Q: The target is an endo alpha-1,4 polygalactosaminidase from Actinomycetes: MRVGRSAVEADNPDSYTRSGGRLTESQALAFATLLTARAHRSGLAIGQKNGADLAAAGKRTVGFDFAVVEECQVYDECAAYTDVYGRQVYEIEYTDNGRSAYAEACAAQGRSISVTLRDRDVVPRGAAGYVNRHC

The starting nanobody, numbered sequentially along its chain, is: QVQLVESGGGLVRPGGSLRLSCAASGSISSIVAVGWYRQAPGKQRELVARITKSGKIGYADSVKGRFTISRDNAKNAVYLQMNSLKPEDTAVYYCNAESSGWYRQSYWGQGTQVTVSS

Backbone model:
Amino acid sequence: MRVGRSAVEADNPDSYTRSGGRLTESQALAFATLLTARAHRSGLAIGQKNGADLAAAGKRTVGFDFAVVEECQVYDECAAYTDVYGRQVYEIEYTDNGRSAYAEACAAQGRSISVTLRDRDVVPRGAAGYVNRHC
Amino acid sequence: QVQLVESGGGLVRPGGSLRLSCAASGSISSIVAVGWYRQAPGKQRELVARITKSGKIGYADSVKGRFTISRDNAKNAVYLQMNSLKPEDTAVYYCNAESSGWYRQSYWGQGTQVTVSS
């Protein structure tokens, strides 16, 4: 989980699968609910990262306040998030999918949600290949 | 888990055609997109074509009008029809599948060589 001044992002709530065990969807939702409860007790907003199929459960059951979503334009998933979170969706598109994907994302939802274009490797500002644009 | 097996690569003269096939097996119900990438010697792997679960198709600019992606859901297969092949299309072509869910997994085939040469 990453922490900002007033918000946090739950990084891949099913990441325990990578550590040699598999979580059921129910266990992942239960763990995420513990994270949201802790964040909210501390006065922080907390968002889901990705998980288009689970957005409704994420907001209504788990208690996520927003969504950070990668490549939803490319995968045709943006509506799955915006139907649930409205304007509280933060879309990231990547340069290696071509500039037309970002332009299309901006045209489709750039007036209602944050749409950011980044380089795939997310290098620091000043490094070769750095891209950070928004619409 | 998802397994992908490519076929259909080979040697062809400029202007020729090839059809690549990718057979998918395993837990495929969660796949949100399937497609083709290619990697030429000394270059980064690049997207060629992608088709999403909803049927949205994207092509790299370099192949638009020459290549066609399609799929057969009954056979769990995705195809790349490659027409008007150029030497620049020479590469290893990889089938790719992306899962849905909070953890997005990428699955890759072994690759099939396409060589366009006189």
């Amino acid at each position: 989980m990453r922490v900002g001044r007033s918000a946090v992002e739950a990084d891949n709530p099913d990441s325990y699968t990578r550590s040699g065990g598999r979580l059921t969807e129910s266990q992942a939702l239960a763990f995420a609910t513990l994270l949201t409860a802790r964040a909210h007790r501390s006065g922080l907003a907390i968002g889901q990262k990705n998980g288009a199929d689970l957005a409704a459960a994420g907001k209504r059951t788990v208690g996520f306040d927003f969504a950070v979503v990668e490549e939803c334009q490319v995968y045709d998933e943006c509506a799955a998030y915006t139907d649930v979170y409205g304007r509280q969706v933060y879309e990231i598109e990547y340069t290696d999918n071509g500039r037309s994907a970002y332009a299309e994302a901006c045209a489709a939802q750039g007036r209602s949600i944050s749409v950011t274009l980044r380089d795939r490797d997310v290098v620091p500002r000043g490094a070769a290949g750095y891209v950070n644009r928004h619409c | 888990q998802v397994q992908l097996v490519e076929s259909g690569g080979g040697l062809v003269r400029p202007g020729g055609s090839l059809r690549l096939s990718c057979a998918a097996s395993g837990s495929i119900s969660s796949i949100v997109a399937v497609g083709w990438y290619r990697q030429a010697p000394g270059k980064q792997r690049e997207l060629v074509a992608r088709i999403t679960k909803s049927g949205k198709i994207g092509y790299a600019d370099s192949v638009k009008g020459r290549f066609t992606i399609s799929r057969d859901n009954a056979k769990n297969a995705v195809y790349l029809q490659m027409n008007s092949l150029k030497p620049e299309d020479t590469a290893v072509y990889y089938c790719n599948a992306e899962s849905s869910g909070w953890y997005r997994q990428s699955y890759w085939g072994q690759g099939t060589q396409v060589t366009v040469s006189s």

A: All structures and binding effects here are predictions and may be mistaken.

Q: What does E98L+Y103N do to the binder?

A: It ranks level with the starting sequence, which stays as the parent. In CDR3, L98 rests against target Y75 as the glutamate does, while N103 trades contact with target R18 for a hydrogen bond to target N12.

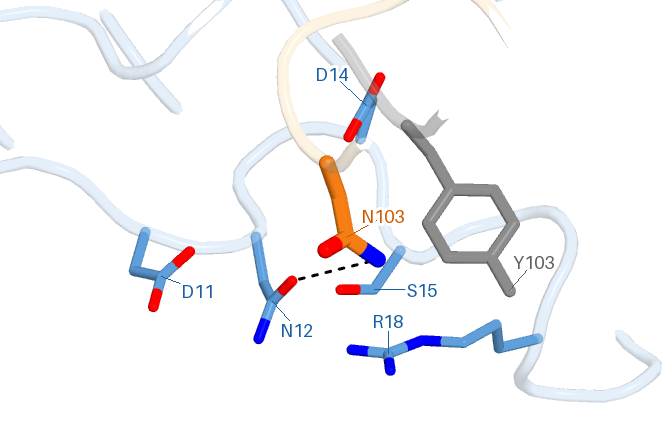
Y103N near target N12 and R18, with the old side chain gray, the new one orange and target residues blue. Each close-up shows one of several predicted models, with close polar atoms joined by dashes; some don't hold up in repeat predictions, and the text doesn't count them.

Q: And R50P+G101S?

A: The design scores far below the parent sequence and cannot be placed reliably on the target. Binder R50, in CDR2, lies against target V74 and Y75 and hydrogen-bonds to N97, a reach proline lacks. Serine also adds bulk near target G51, so either substitution could be responsible.

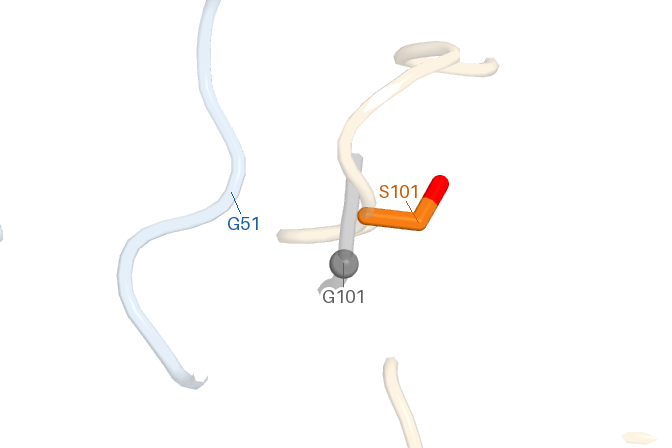
G101S beside target G51.

Q: How does K56T+W102T fare?

A: Far worse, with no dependable binding position. Binder K56 hydrogen-bonds to the backbone of target Q73, and W102 fills a largely hydrophobic patch including target P13, L29, L54 and F64. Threonine is probably too short for either role.

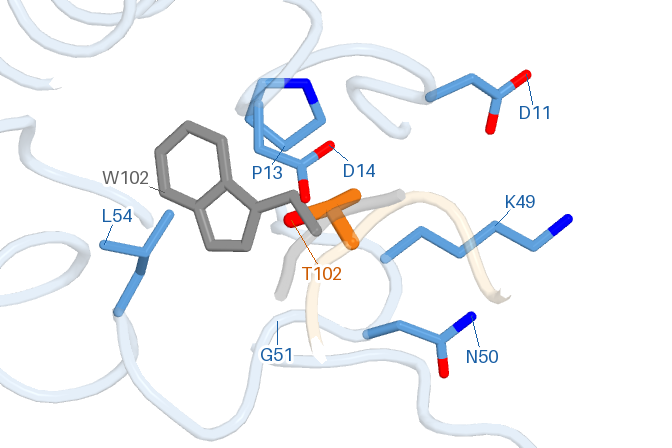
W102T near target P13, G51 and L54.

Q: What about K53R+Y103D?

A: This ranks better and becomes the parent sequence. Binder K53 has no lasting partner, whereas arginine forms a salt bridge with target D53. Binder D103 turns the tyrosine's contact with target R18 into a salt bridge and adds a backbone hydrogen bond to target D14. Both charge pairs plausibly help.

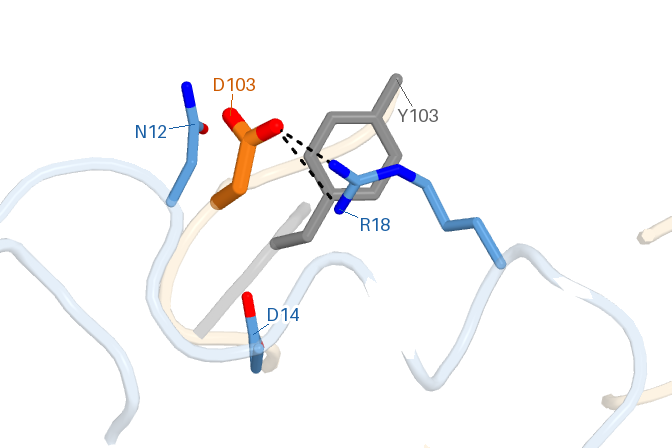
Y103D with target N12, D14 and R18.

Q: Where does R53T+Q105G land?

A: Far below the parent sequence. Threonine gives up the salt bridge to target D53, glycine loses a faint touch on target R18, and binder D103 loses its backbone bond to target D14. The missing charge pair is a likely contributor.

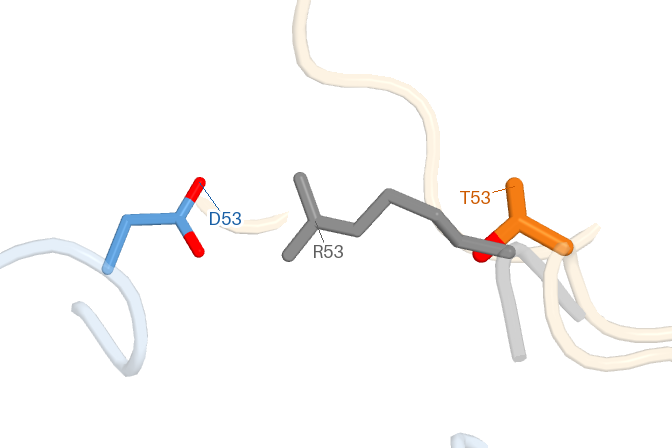
R53T beside target D53.

Q: What happens with I28V+W102F?

A: The ranking is about the same, so the parent sequence stays. Binder position 28, in CDR1, makes no stable contact either way. F102 still meets target L29, L54 and F64, suggesting that a smaller aromatic ring suffices.

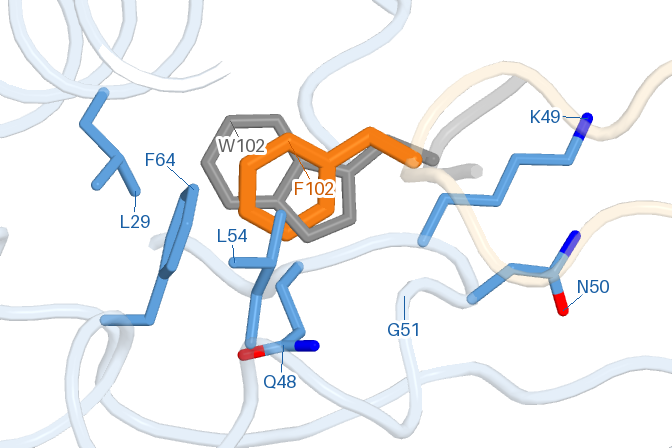
W102F among target L29, L54 and F64.

Q: And E98I+R104I?

A: It ranks worse. Binder I98 keeps contact with target Y75, but I104 lies against target N50 and E70, giving up the arginine's hold on Y75 and salt bridge to E77. Binder R53 picks up E77, apparently without making up the difference.

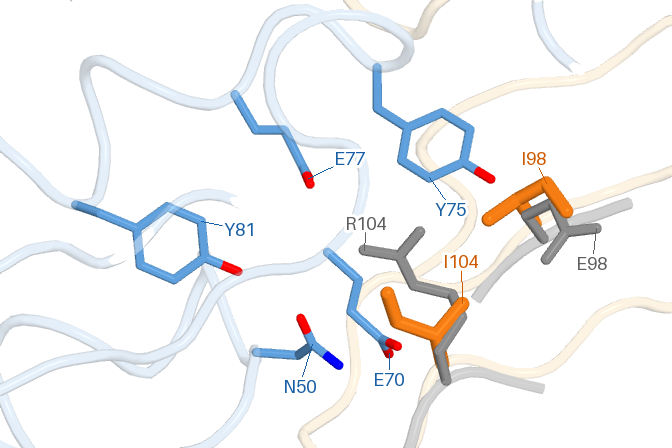
R104I and E98I near target N50, E70, Y75 and E77.

Q: What comes of S54A+D103H?

A: The pair scores far below the parent sequence. Without the serine hydroxyl, binder A54 cannot hydrogen-bond to target D76. Binder H103 only grazes target D11 and N12, losing the links to R18 and D14. Either loss could matter.

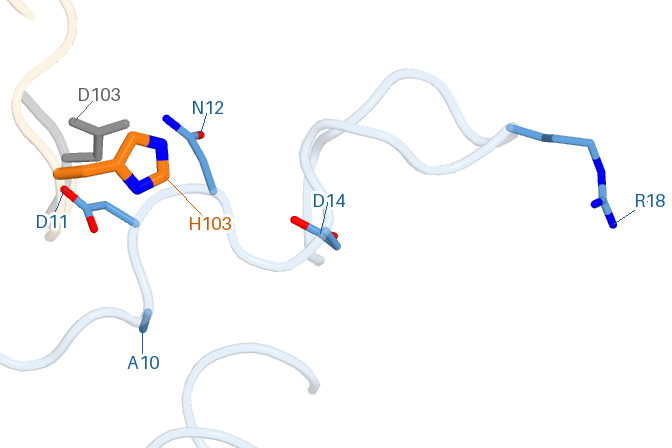
D103H near target D11, N12, D14 and R18.

Q: How about R50W+E98D?

A: It ranks far worse, and no convincing complex emerges. Both original binder residues lie against target Y75. A rigid tryptophan may fit poorly where flexible arginine sits, though the shorter acid at 98 could also contribute.

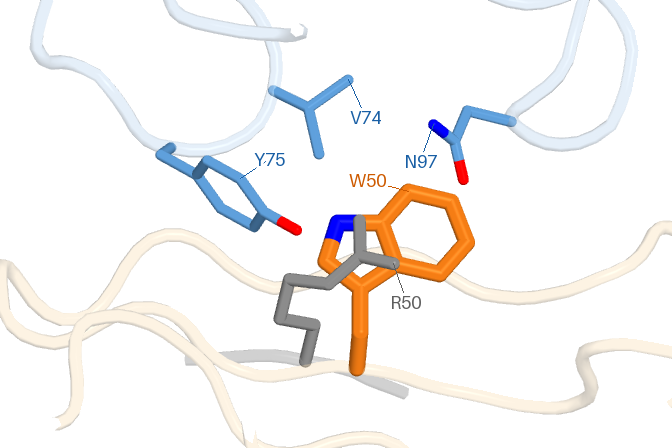
R50W near target V74, Y75 and N97.

Q: What does R50F+S54Q give?

A: A design far below the parent sequence. Binder F50 keeps target V74 but loses Y75, and Q54 merely brushes target D76 where serine makes a hydrogen bond. Replacing R50 has repeatedly accompanied a large drop, though always alongside another substitution.

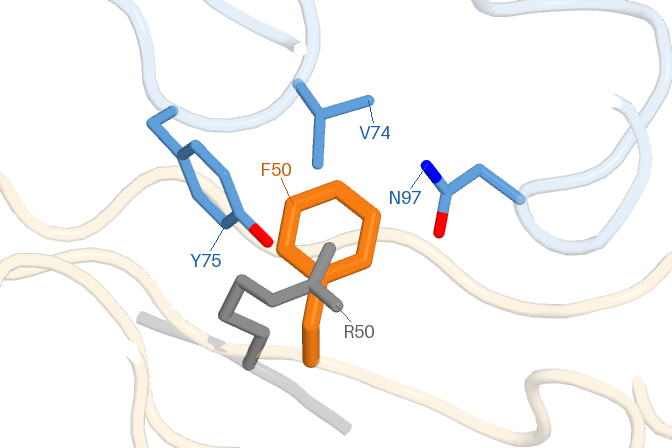
R50F near target V74, Y75 and N97.

Q: And A33G+T52V?

A: This scores above the parent sequence and replaces it. In CDR1, glycine withdraws from target Y75, while in CDR2 valine keeps that contact with a more hydrophobic side chain. The binder may settle differently as a result: its framework residues Y37 and L47 gain hydrogen bonds to target N97 and the D96 backbone, respectively. Some contacts disappear, including binder S100 with target D53 and binder R104 with target Y75.

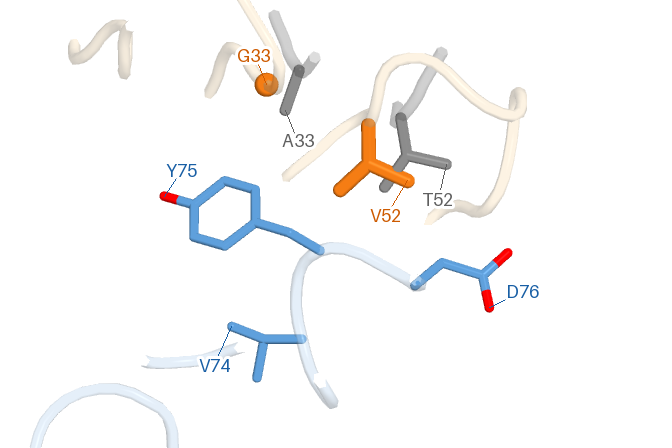
T52V and A33G beside target V74, Y75 and D76.

Q: How does E98D+D103T compare?

A: It ranks worse. Binder D98 gains a hydrogen bond to target Y75 but, like the glutamate, sits near the negative target E71. Binder D103 has no persistent contact in this parent, while T103 hydrogen-bonds to target N12. These added bonds leave the drop unexplained.

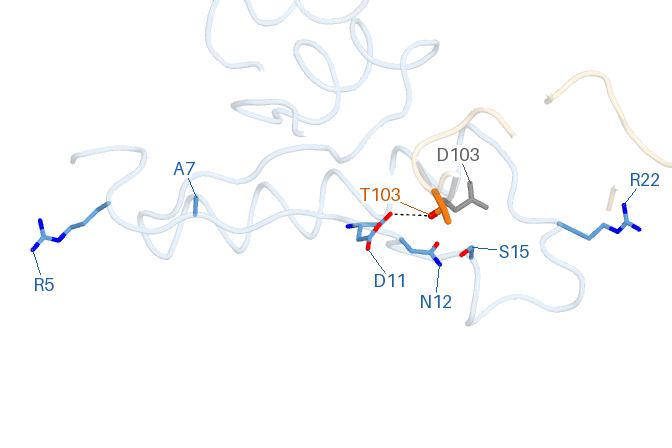
D103T near target D11 and N12.

Q: What about E98K+W102F?

A: It ranks better and is the new parent sequence. Binder K98 turns the likely repulsion from target E71 into a salt bridge and still touches Y75, although it is near the positive target R120. Binder F102 keeps target L29 and L54, leaves F64, and gains P13, Q48 and a backbone hydrogen bond to D14. W102F made little difference when paired with I28V, which hints at the charge reversal without isolating it.

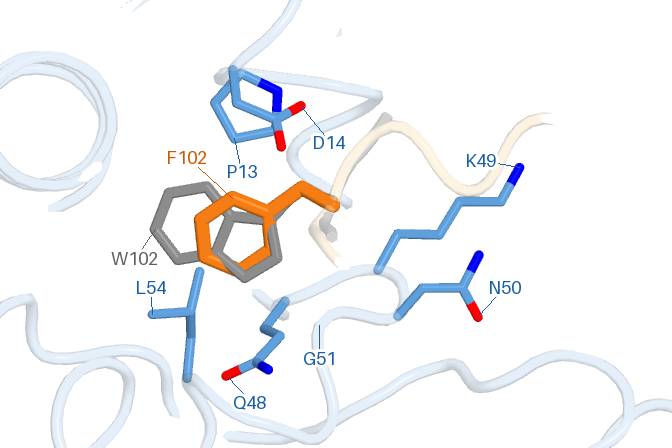
W102F among target P13, D14, Q48 and L54.

Q: Where does G33M+N96I fall?

A: Below the parent sequence. Binder M33 presses against target Y75, and I96 loses a light contact with it. Binder R50 loses its hold on target Y75 and N97, bonding to the V74 backbone instead. Bulk at 33 may disturb this arrangement.

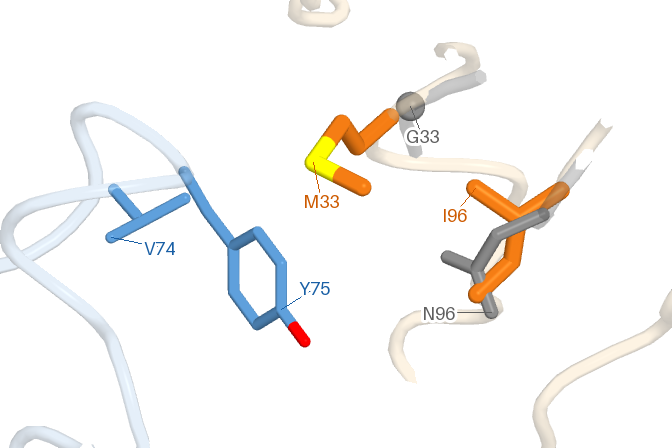
G33M and N96I near target V74 and Y75.

Q: And F102M+R104E?

A: The design ranks worse. Binder M102 retains only target L29 and L54 from the ring's broad footprint. E104 puts a negative charge beside target E77, where arginine forms a salt bridge. Both changes look unfavorable, even though binder R53 now pairs with E77.

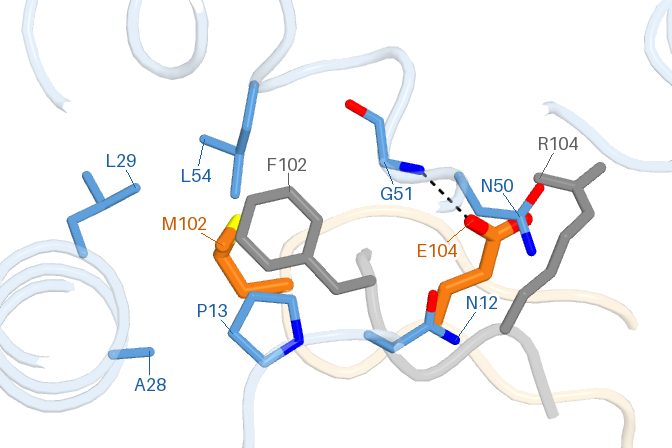
F102M and R104E near target L29, N50 and L54.

Q: What is the effect of G33L+Y107H?

A: It scores far below the parent sequence. Binder position 107 has no regular contact before or after. L33 leans on target Y75, while the binder loses hydrogen bonds from Y37 to target N97, L47 to target D96 and R50 to target Y75. As with methionine, crowding at 33 is a plausible cause.

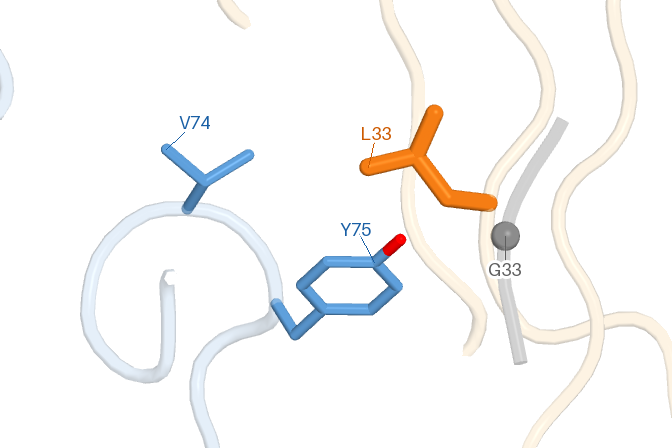
G33L beside target V74 and Y75.

Q: How does G101L+D103E do?

A: It ranks worse. Binder L101 only skims target N50 and G51, adding no useful packing over glycine. E103 hydrogen-bonds to target N12 but gives up the backbone bond to D14. The CDR3 loop may depend on glycine's flexibility, though the two effects cannot be separated.

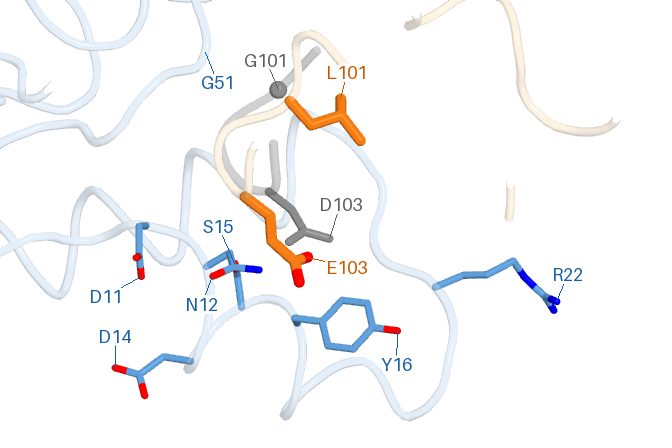
D103E and G101L near target N12, D14 and G51.

Q: Which design is best overall?

A: The one carrying A33G+T52V+K53R+E98K+W102F+Y103D. It ranks far better than the start, and its interface is predicted with confidence.

Its sequence is: QVQLVESGGGLVRPGGSLRLSCAASGSISSIVGVGWYRQAPGKQRELVARIVRSGKIGYADSVKGRFTISRDNAKNAVYLQMNSLKPEDTAVYYCNAKSSGFDRQSYWGQGTQVTVSS

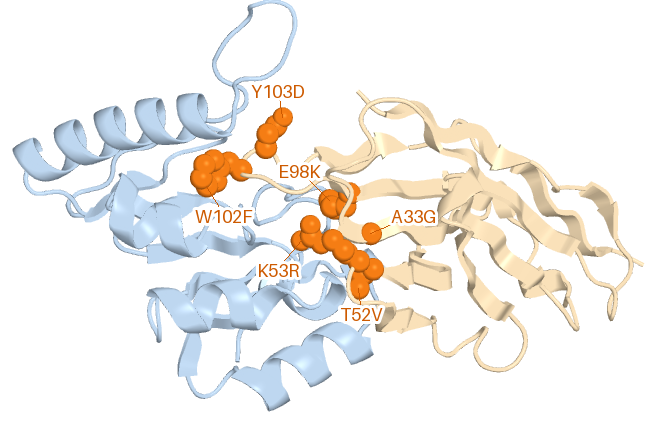
The final complex, with the target pale blue, the binder pale orange and side chains that differ from the start as orange spheres.

Q: What does this target want from a binder?

A: The predictions favor a close fit around target Y75, with binder V32, R50, V52 and K98 against it and glycine at 33 leaving room. They favor positive side chains facing the target's acids: binder R53 to D53, K98 to E71 and R104 to E77. The hydrophobic patch at target L29 and L54 suits an aromatic ring at binder 102, followed by aspartate at 103, whose backbone bonds to target D14.

Binder S54 and K56 supply hydrogen bonds to target D76 and the Q73 backbone, while framework Y37, R45 and L47 hold target D96 and N97.

Since every substitution comes with a partner, the cautions are inferences. The predictions argue against replacing binder R50, adding bulk at 33 or 101, losing the ring at 102, removing the hydroxyl at 54, or placing acids opposite target E71 and E77.